# Reading an antibody interface one substitution at a time

The target is a transcriptional regulator from the Terrabacteria group, possibly one domain of it. The binder is an antibody Fv, a heavy-chain and a light-chain variable domain, numbered sequentially along each chain.

Target: MRMAQTRTRELGPAARPVAVAEDLDDASAPKASGRVELPRHIRWSGPPLTYDLSDRADRARVYEQVLREGTEDDVRFYVDADQLRELWDELVLPPAVRRAWADWLGRHRREM

Starting binder: VH: EVQLQESGPSLVKPSQTLSLTCSVTGDSVSSTAWSWIRKFPGNKLEYMGYILATGYPAYHPSLKSRISITRDTSKNQYYLQLNSVTTEDTATYYCARSIAGYWGQGTSVTVSS VL: DIVLTQSPATLSVTPGDSVSLSCRASQSVVLFLHWYQQKSHESPRLLIKYTSESVSGIPSRFSGSGSGTDFTLSINSVETEDFGMYFCQQNVEPPYTFGGGTKLEIK

A model of the two together, with the target as the first chain:
Amino acid sequence: MRMAQTRTRELGPAARPVAVAEDLDDASAPKASGRVELPRHIRWSGPPLTYDLSDRADRARVYEQVLREGTEDDVRFYVDADQLRELWDELVLPPAVRRAWADWLGRHRREM
Amino acid sequence: EVQLQESGPSLVKPSQTLSLTCSVTGDSVSSTAWSWIRKFPGNKLEYMGYILATGYPAYHPSLKSRISITRDTSKNQYYLQLNSVTTEDTATYYCARSIAGYWGQGTSVTVSS
Amino acid sequence: DIVLTQSPATLSVTPGDSVSLSCRASQSVVLFLHWYQQKSHESPRLLIKYTSESVSGIPSRFSGSGSGTDFTLSINSVETEDFGMYFCQQNVEPPYTFGGGTKLEIK
Repeated sequence: MRMAQTRTRELGPAARPVAVAEDLDDASAPKASGRVELPRHIRWSGPPLTYDLSDRADRARVYEQVLREGTEDDVRFYVDADQLRELWDELVLPPAVRRAWADWLGRHRREM
Repeated sequence: EVQLQESGPSLVKPSQTLSLTCSVTGDSVSSTAWSWIRKFPGNKLEYMGYILATGYPAYHPSLKSRISITRDTSKNQYYLQLNSVTTEDTATYYCARSIAGYWGQGTSVTVSS
Repeated sequence: DIVLTQSPATLSVTPGDSVSLSCRASQSVVLFLHWYQQKSHESPRLLIKYTSESVSGIPSRFSGSGSGTDFTLSINSVETEDFGMYFCQQNVEPPYTFGGGTKLEIK
């Protein structure tokens, strides 16, 4: 059951915690690559679109939608921490979402 | 390798629209975010806004009512329009890529009668 | 808006001195704080990104530190080409803002 009962969506992003996957920089799980189509619970309106994750603009649009609408598991699958940092100025995010991910990136600095 | 060059008038009268062009070589205006930044007399810098790879702009709230940033991908250029200028808009205007590791040379604009 | 306050406004030094320039944010910018240098009649150039990350082509005498609201740009053994303006800038959240600058000048 994908749940979601409409009540979850009716609360909206302003009423719910930002889904921050604290273990995002753990390399144990596979990541989305190549051409993808986002699940309906992430892209719930408009026609289906295929995104090419090798394209910077497409990757940014995927990240925006996933960080805004996705679950922690969606974030773990679609978002790469190094790419999130590289795309930072490209992403248009609600202020709460942007701040939550800025905090995560500050706590999980990439080590060389 | 990435180069940016500003162009436009150096003198604009109050109440007119300031229009500037940034010409980009070595990269595409569709590849990332591109910014307009200005430096006032007295060395204060202001991040005016940017245009995203998708073509959507984002603006400083204090300018939102009178600023427009657009692009032309076929010319590989992006543009600044600032409406209803006053002498307080006198500044050097820079275009810049993303986190501004690449800046244009800057163009000095004076707003005066 | 996040206000970045730089101090001192002017710093007069002799070449060879080591100096620290301060940037304080009105709200936490986490590590999303960058430093620029601007010499007379030149465009600004990026010196340090994300608080402490080096930038290709920038001399190693420039380093950055801090977090949250308090940040420092350090210049070990200032050289004559280092005189000019220094600005901090945040991109943790729009609108992105710059500090008021510190002028580094010869004593």

Every structure here is a model, and every effect on binding comes from a computed interface score, not an experiment.

The modelled site is mostly helical and strongly charged. Target arginines R56, R61, R85, R98 and R99 sit among the acids E86, D89 and E90, with a greasy patch formed by W88, A102 and L105. In the starting model, the heavy chain covers the R56, A57 and E90 side, while the light chain covers the greasy patch and the arginines around it. Both chains reach D89. Each mutant below is compared with the baseline, meaning the best design so far.

## Heavy-chain T32->Q with light-chain Y50->K

Heavy-chain T32, in CDR-H1, hydrogen-bonded to target R56 and packed against it. Light-chain Y50, in CDR-L2, packed on target R85. With both substitutions present, predicted binding appeared diminished, and the baseline stayed as it was. Q32 lost R56 and only came near E90, while K50 hydrogen-bonded to the backbone of R85. The whole pose also shifted, costing contacts elsewhere. Placing a positive lysine beside an arginine may have contributed, but the pair cannot be separated.

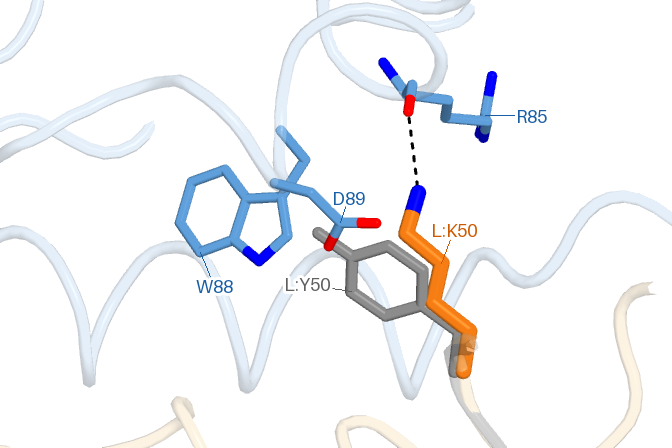
Light-chain Y50->K near target R85, W88 and D89, with the old side chain gray, the new one orange, the target's residues blue, and the old binder laid onto the new pose. The close-ups each come from a single predicted structure, whose polar contacts are dashed; the description keeps to bonds found in a majority of the models.

## Heavy-chain T32->N with light-chain E53->V

T32 again started with its R56 contacts. Light-chain E53, in CDR-L2, formed a salt bridge with target R85. This mutant was classed as strongly affinity-reducing by prediction, so the baseline was kept. The model gave no reliable placement for either new residue. Valine has no charge with which to answer R85, a plausible part of the loss, though N32 changed at the same time.

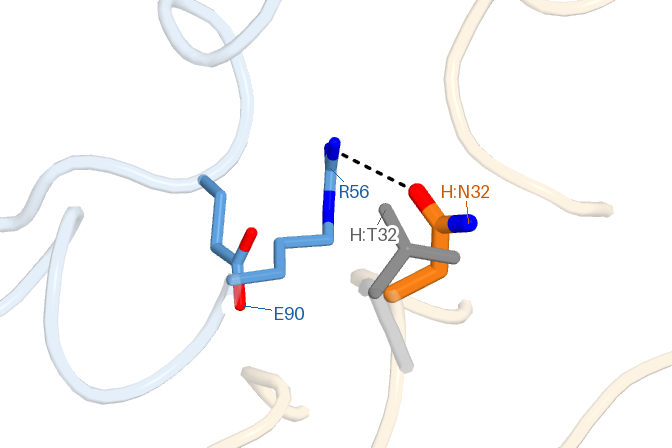
Heavy-chain T32->N, with target R56 and E90.

## Heavy-chain S31->W with light-chain F32->H

Heavy-chain S31 reached target R56 through its backbone. Light-chain F32, in CDR-L1, packed into the greasy patch of W88, A102 and L105. Judged against the baseline, the predicted effect of the pair was a large reduction, and neither substitution was carried forward. With no trustworthy position for W31 or H32, the contacts cannot explain the result. Histidine is more polar than phenylalanine, which may suit that patch poorly.

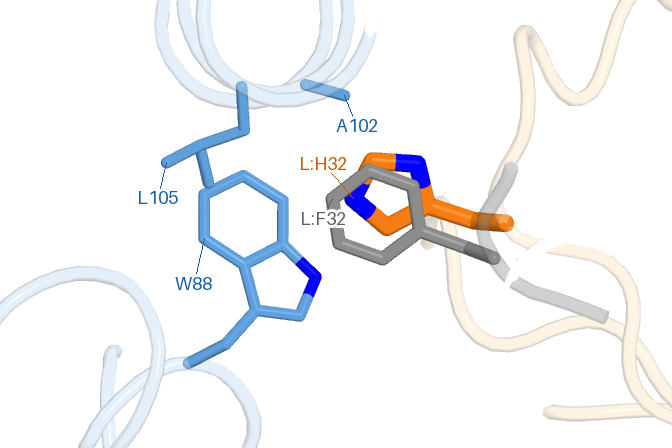
Light-chain F32->H, with target W88, A102 and L105.

## Light-chain S52->E with light-chain N91->W

Light-chain S52, in CDR-L2, was close to target R109 without a firm contact. N91, in CDR-L3, was busier: its side chain hydrogen-bonded to D89, and its backbone to W88 and R98. Scoring the two substitutions together suggested poorer binding, and the baseline did not change. Neither new side chain was placed with confidence. Tryptophan is much bulkier than asparagine and lacks its amide, so it may have been unable to replace the D89 bond.

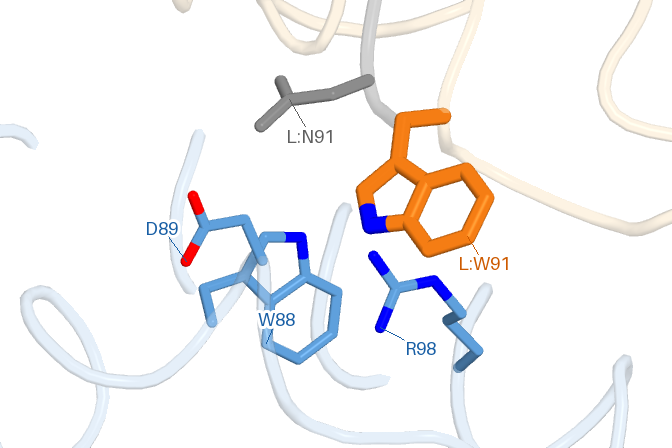
Light-chain N91->W, with target W88, D89 and R98.

## Light-chain F32->N

Here F32 was changed alone, from the same packed position against W88, A102 and L105. The predicted affinity flag pointed down, and steeply; F32 stayed in the baseline. The model could not settle N32 at the interface. Because nothing else changed, the loss belongs to this position. A likely reason is that asparagine brings a small polar group where a large aromatic ring had been filling a greasy patch.

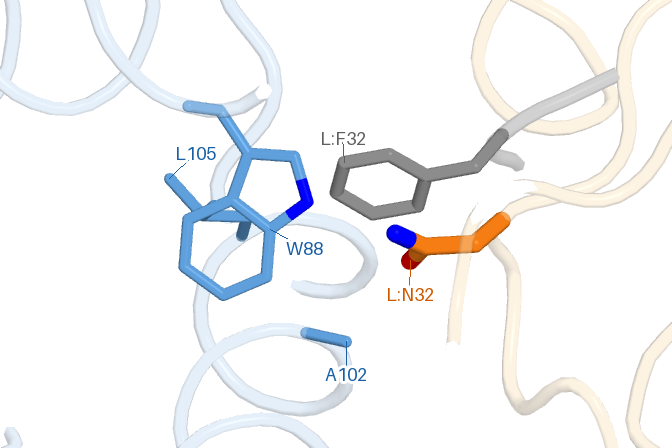
Light-chain F32->N, with target W88, A102 and L105.

## Heavy-chain S98->V

Heavy-chain S98, in CDR-H3, sat near target D89 but made little of it. In the presence of valine, predicted binding appeared enhanced, and V98 entered the baseline. The new side chain packed against D89. Valine is larger than serine, so the gain probably reflects better-filled space rather than any new polar bond.

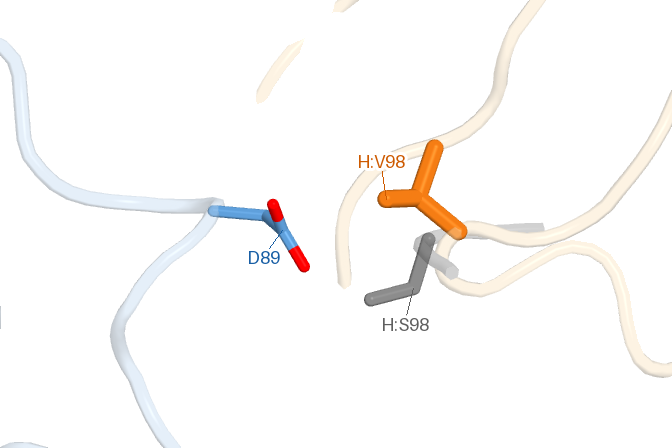
Heavy-chain S98->V, with target D89.

## Light-chain L31->I

Light-chain L31, in CDR-L1, packed on target G106 and R109. This mutant was classed as affinity-neutral by prediction, and the baseline kept leucine. I31 held the same two contacts, with only small changes in packing around A57 on the heavy-chain side. Leucine and isoleucine are similar in size and greasiness, which would explain the tie.

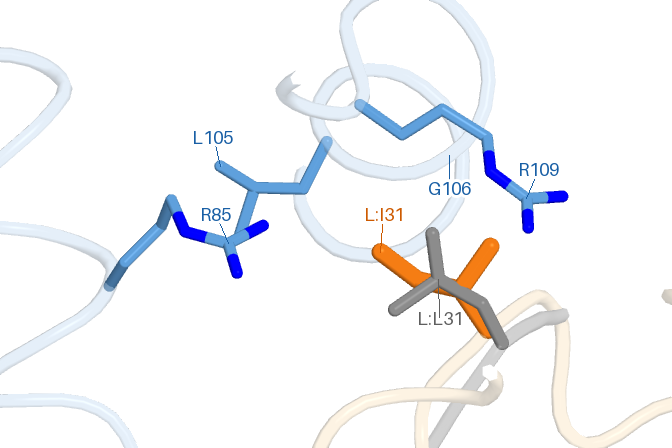
Light-chain L31->I, with target R85, L105, G106 and R109.

## Heavy-chain L52->A with heavy-chain T54->R

Both residues lie in CDR-H2. L52 packed on target E90; T54 packed on A57 and R61, and its backbone hydrogen-bonded to E90. Relative to the baseline, the predicted effect was a large reduction, and both substitutions were dropped. A52 kept no steady contact, and R54 touched only R61. Contacts from heavy-chain T32 and light-chain Y96 also disappeared. The shortened side chain at 52 and the like charges at 54 and R61 are both reasonable suspects, but the mutant does not tell them apart.

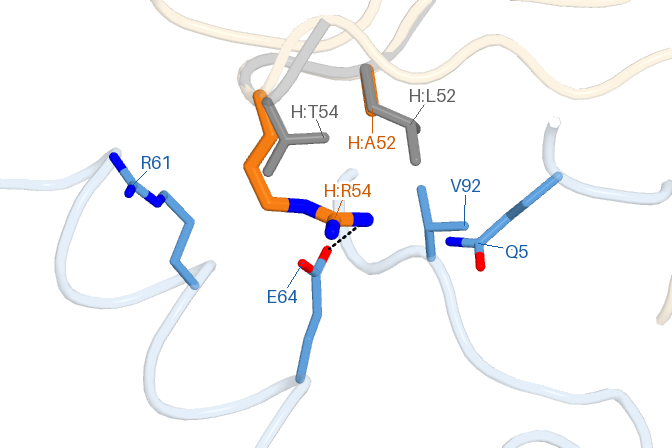
Heavy-chain T54->R and L52->A, with target Q5, R61, E64 and V92 and the old binder laid onto the new pose.

## Heavy-chain T32->R

T32 was now tested alone, starting from its hydrogen bond to R56. Scoring suggested unchanged binding, and the baseline kept threonine. R32 sat close to R56, a like charge, but also formed a salt bridge with target E86. The favorable and unfavorable charge pairings may roughly have cancelled.

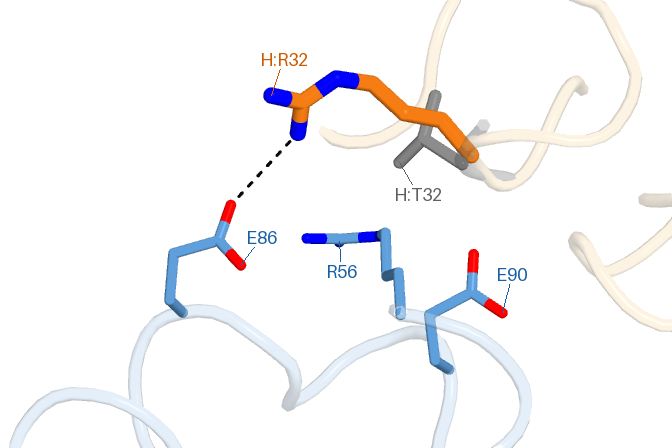
Heavy-chain T32->R, with target R56, E86 and E90.

## Heavy-chain Y56->D with light-chain N91->Y

Heavy-chain Y56, in CDR-H2, packed on target V92, and light-chain N91 still held D89, W88 and R98. The predicted affinity flag was sharply down, leaving the baseline unaltered. D56 lost V92, as might be expected of a small charged group facing a greasy one. Y91 packed on D89 but no longer hydrogen-bonded to it, and its backbone kept R98 but not W88. Several neighboring contacts went too, so the blame stays shared.

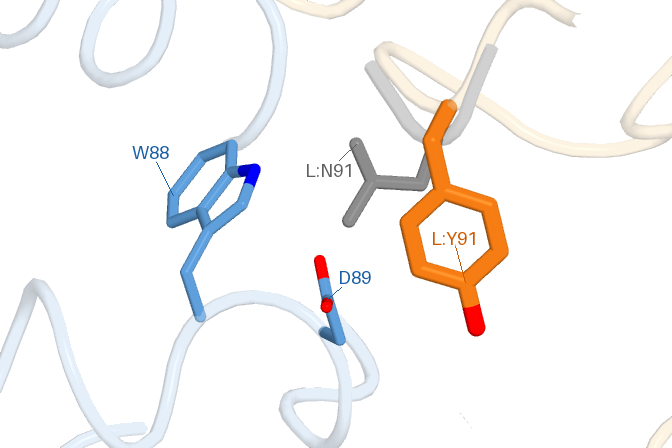
Light-chain N91->Y, with target W88 and D89.

## Heavy-chain T32->I with light-chain F32->Y

T32 offered its hydrogen bond to R56, and light-chain F32 its packing on W88, A102 and L105. With both replaced, predicted binding appeared greatly diminished, and the baseline stood. Neither new residue had a dependable position. Isoleucine cannot make T32's side-chain hydrogen bond, and tyrosine adds a polar hydroxyl to a ring that had greasy neighbors. Either could matter.

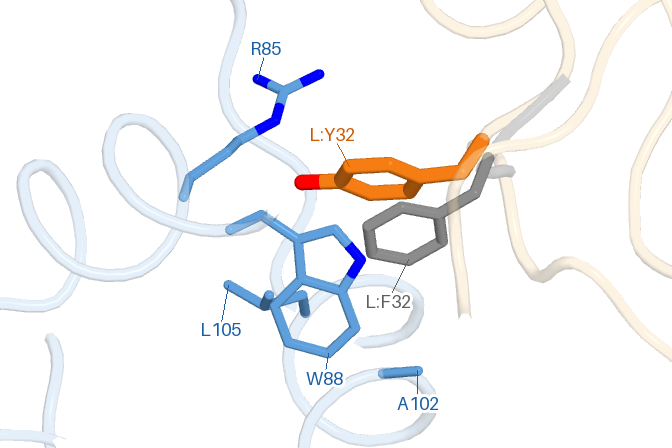
Light-chain F32->Y, with target R85, W88, A102 and L105 and the mutant laid onto the earlier design's pose.

## Heavy-chain I99->S with light-chain T51->I

Heavy-chain I99, in CDR-H3, was near target D89 without a solid contact, and light-chain T51, in CDR-L2, had no steady partner. This mutant was classed as affinity-enhancing by prediction, and both substitutions joined the baseline. S99 hydrogen-bonded to D89, while I51 packed on R109. A polar group facing an acid and a greasier one gaining a surface both make sense, though their shares are unknown. V98 lost its packing on D89 in this model, so the gain was not free.

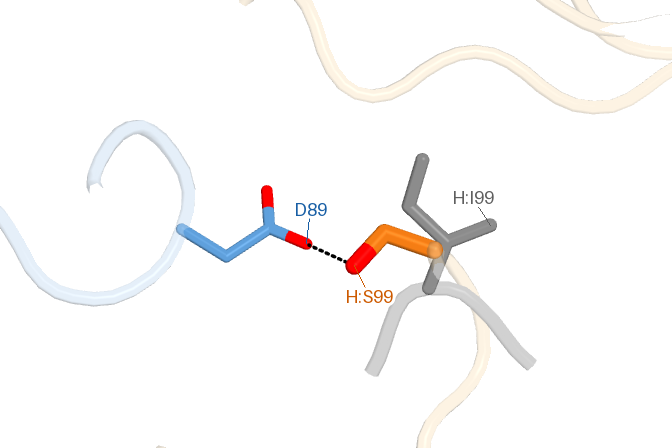
Heavy-chain I99->S, with target D89.

## Heavy-chain S99->A with light-chain V92->T

S99 now held D89 by a hydrogen bond, and light-chain V92, in CDR-L3, used its backbone to reach target R98. Against the baseline, the predicted effect was a reduction, and neither substitution was kept. A99 was left merely near D89, whereas T92 preserved the backbone bond. Losing the serine hydroxyl is the more visible change, but V92->T was not tested alone.

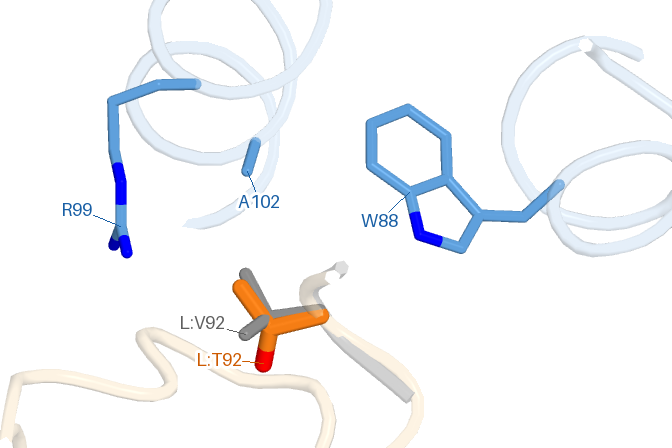
Light-chain V92->T, with target W88, R99 and A102.

## Light-chain L31->I on the newer baseline

L31 now packed on target L105 and R109. Scoring again suggested unchanged binding, and leucine remained. I31 packed on G106 and R109 instead. As before, the two side chains are probably too alike for the swap to count.

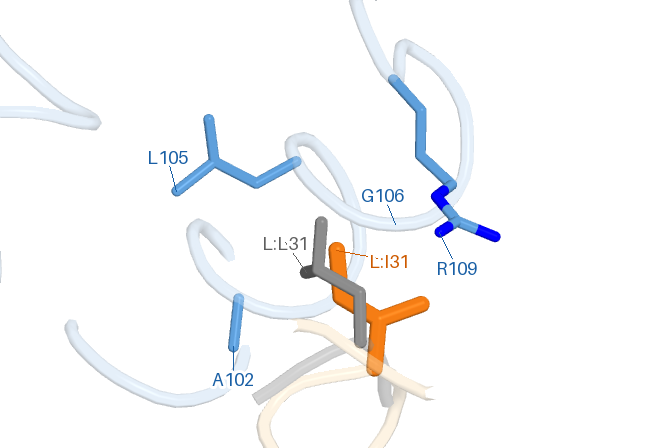
Light-chain L31->I, with target A102, L105, G106 and R109.

## Heavy-chain T32->R with heavy-chain A33->G

T32 hydrogen-bonded to and packed on R56; A33, also in CDR-H1, hydrogen-bonded to E90 through its backbone. The predicted affinity flag was up, and both substitutions entered the baseline. R32 again paired with E86 while lying close to R56, and G33 kept its backbone bond. Extra packing appeared on A57, D89 and M112. T32->R had been neutral alone on an earlier baseline, so the gain may depend on A33->G, the newer background, or the combination.

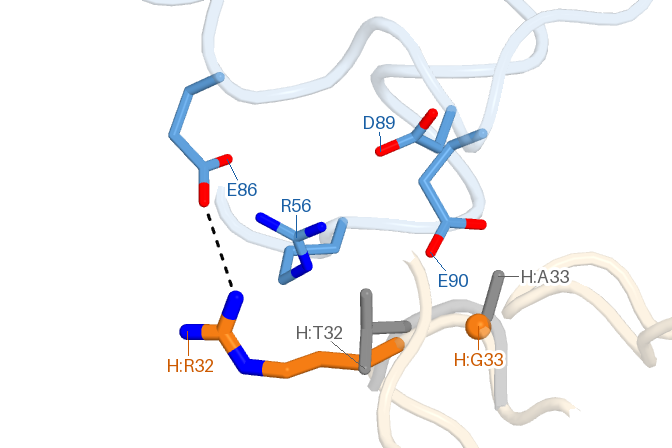
Heavy-chain T32->R and A33->G, with target R56, E86, D89 and E90.

## The best design

This last mutant was the best overall, with far better predicted binding than the start. It carries heavy-chain T32->R, A33->G, S98->V and I99->S, plus light-chain T51->I.

Final binder: VH: EVQLQESGPSLVKPSQTLSLTCSVTGDSVSSRGWSWIRKFPGNKLEYMGYILATGYPAYHPSLKSRISITRDTSKNQYYLQLNSVTTEDTATYYCARVSAGYWGQGTSVTVSS VL: DIVLTQSPATLSVTPGDSVSLSCRASQSVVLFLHWYQQKSHESPRLLIKYISESVSGIPSRFSGSGSGTDFTLSINSVETEDFGMYFCQQNVEPPYTFGGGTKLEIK

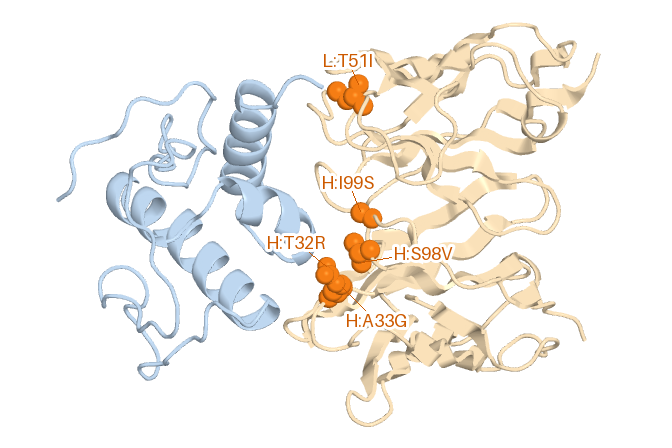
The whole final complex, target pale blue and binder pale orange, with the side chains that differ from the start shown as orange spheres.

## What this target wants from a binder

The clearest lesson is at light-chain 32. The predictions favor phenylalanine against W88, A102 and L105: asparagine alone was very costly, and the mutants carrying histidine or tyrosine also fell far. Nearby, position 31 accepts either leucine or isoleucine.

Target D89 rewards close attention. The predictions favor valine at heavy-chain 98 and, less certainly, serine at 99, where a hydrogen bond came and went with the score. Asparagine at light-chain 91 also looks worth keeping, since both mutants with a large aromatic there did worse, though always alongside another substitution.

At heavy-chain 32, arginine is tolerated and can reach E86; glutamine, asparagine and isoleucine appeared only in losing pairs. Glycine at 33 keeps the backbone bond to E90, but its own value is unproven. In CDR-H2, the safer course is to keep L52 and T54, and Y56 against V92.

Around the target's arginines, the predictions lean toward keeping light-chain E53 opposite R85, and I51 is a reasonable choice beside R109. Be wary of adding positive charge near R61 or R85 without an acid to pair with it, and of placing polar groups in the greasy patch.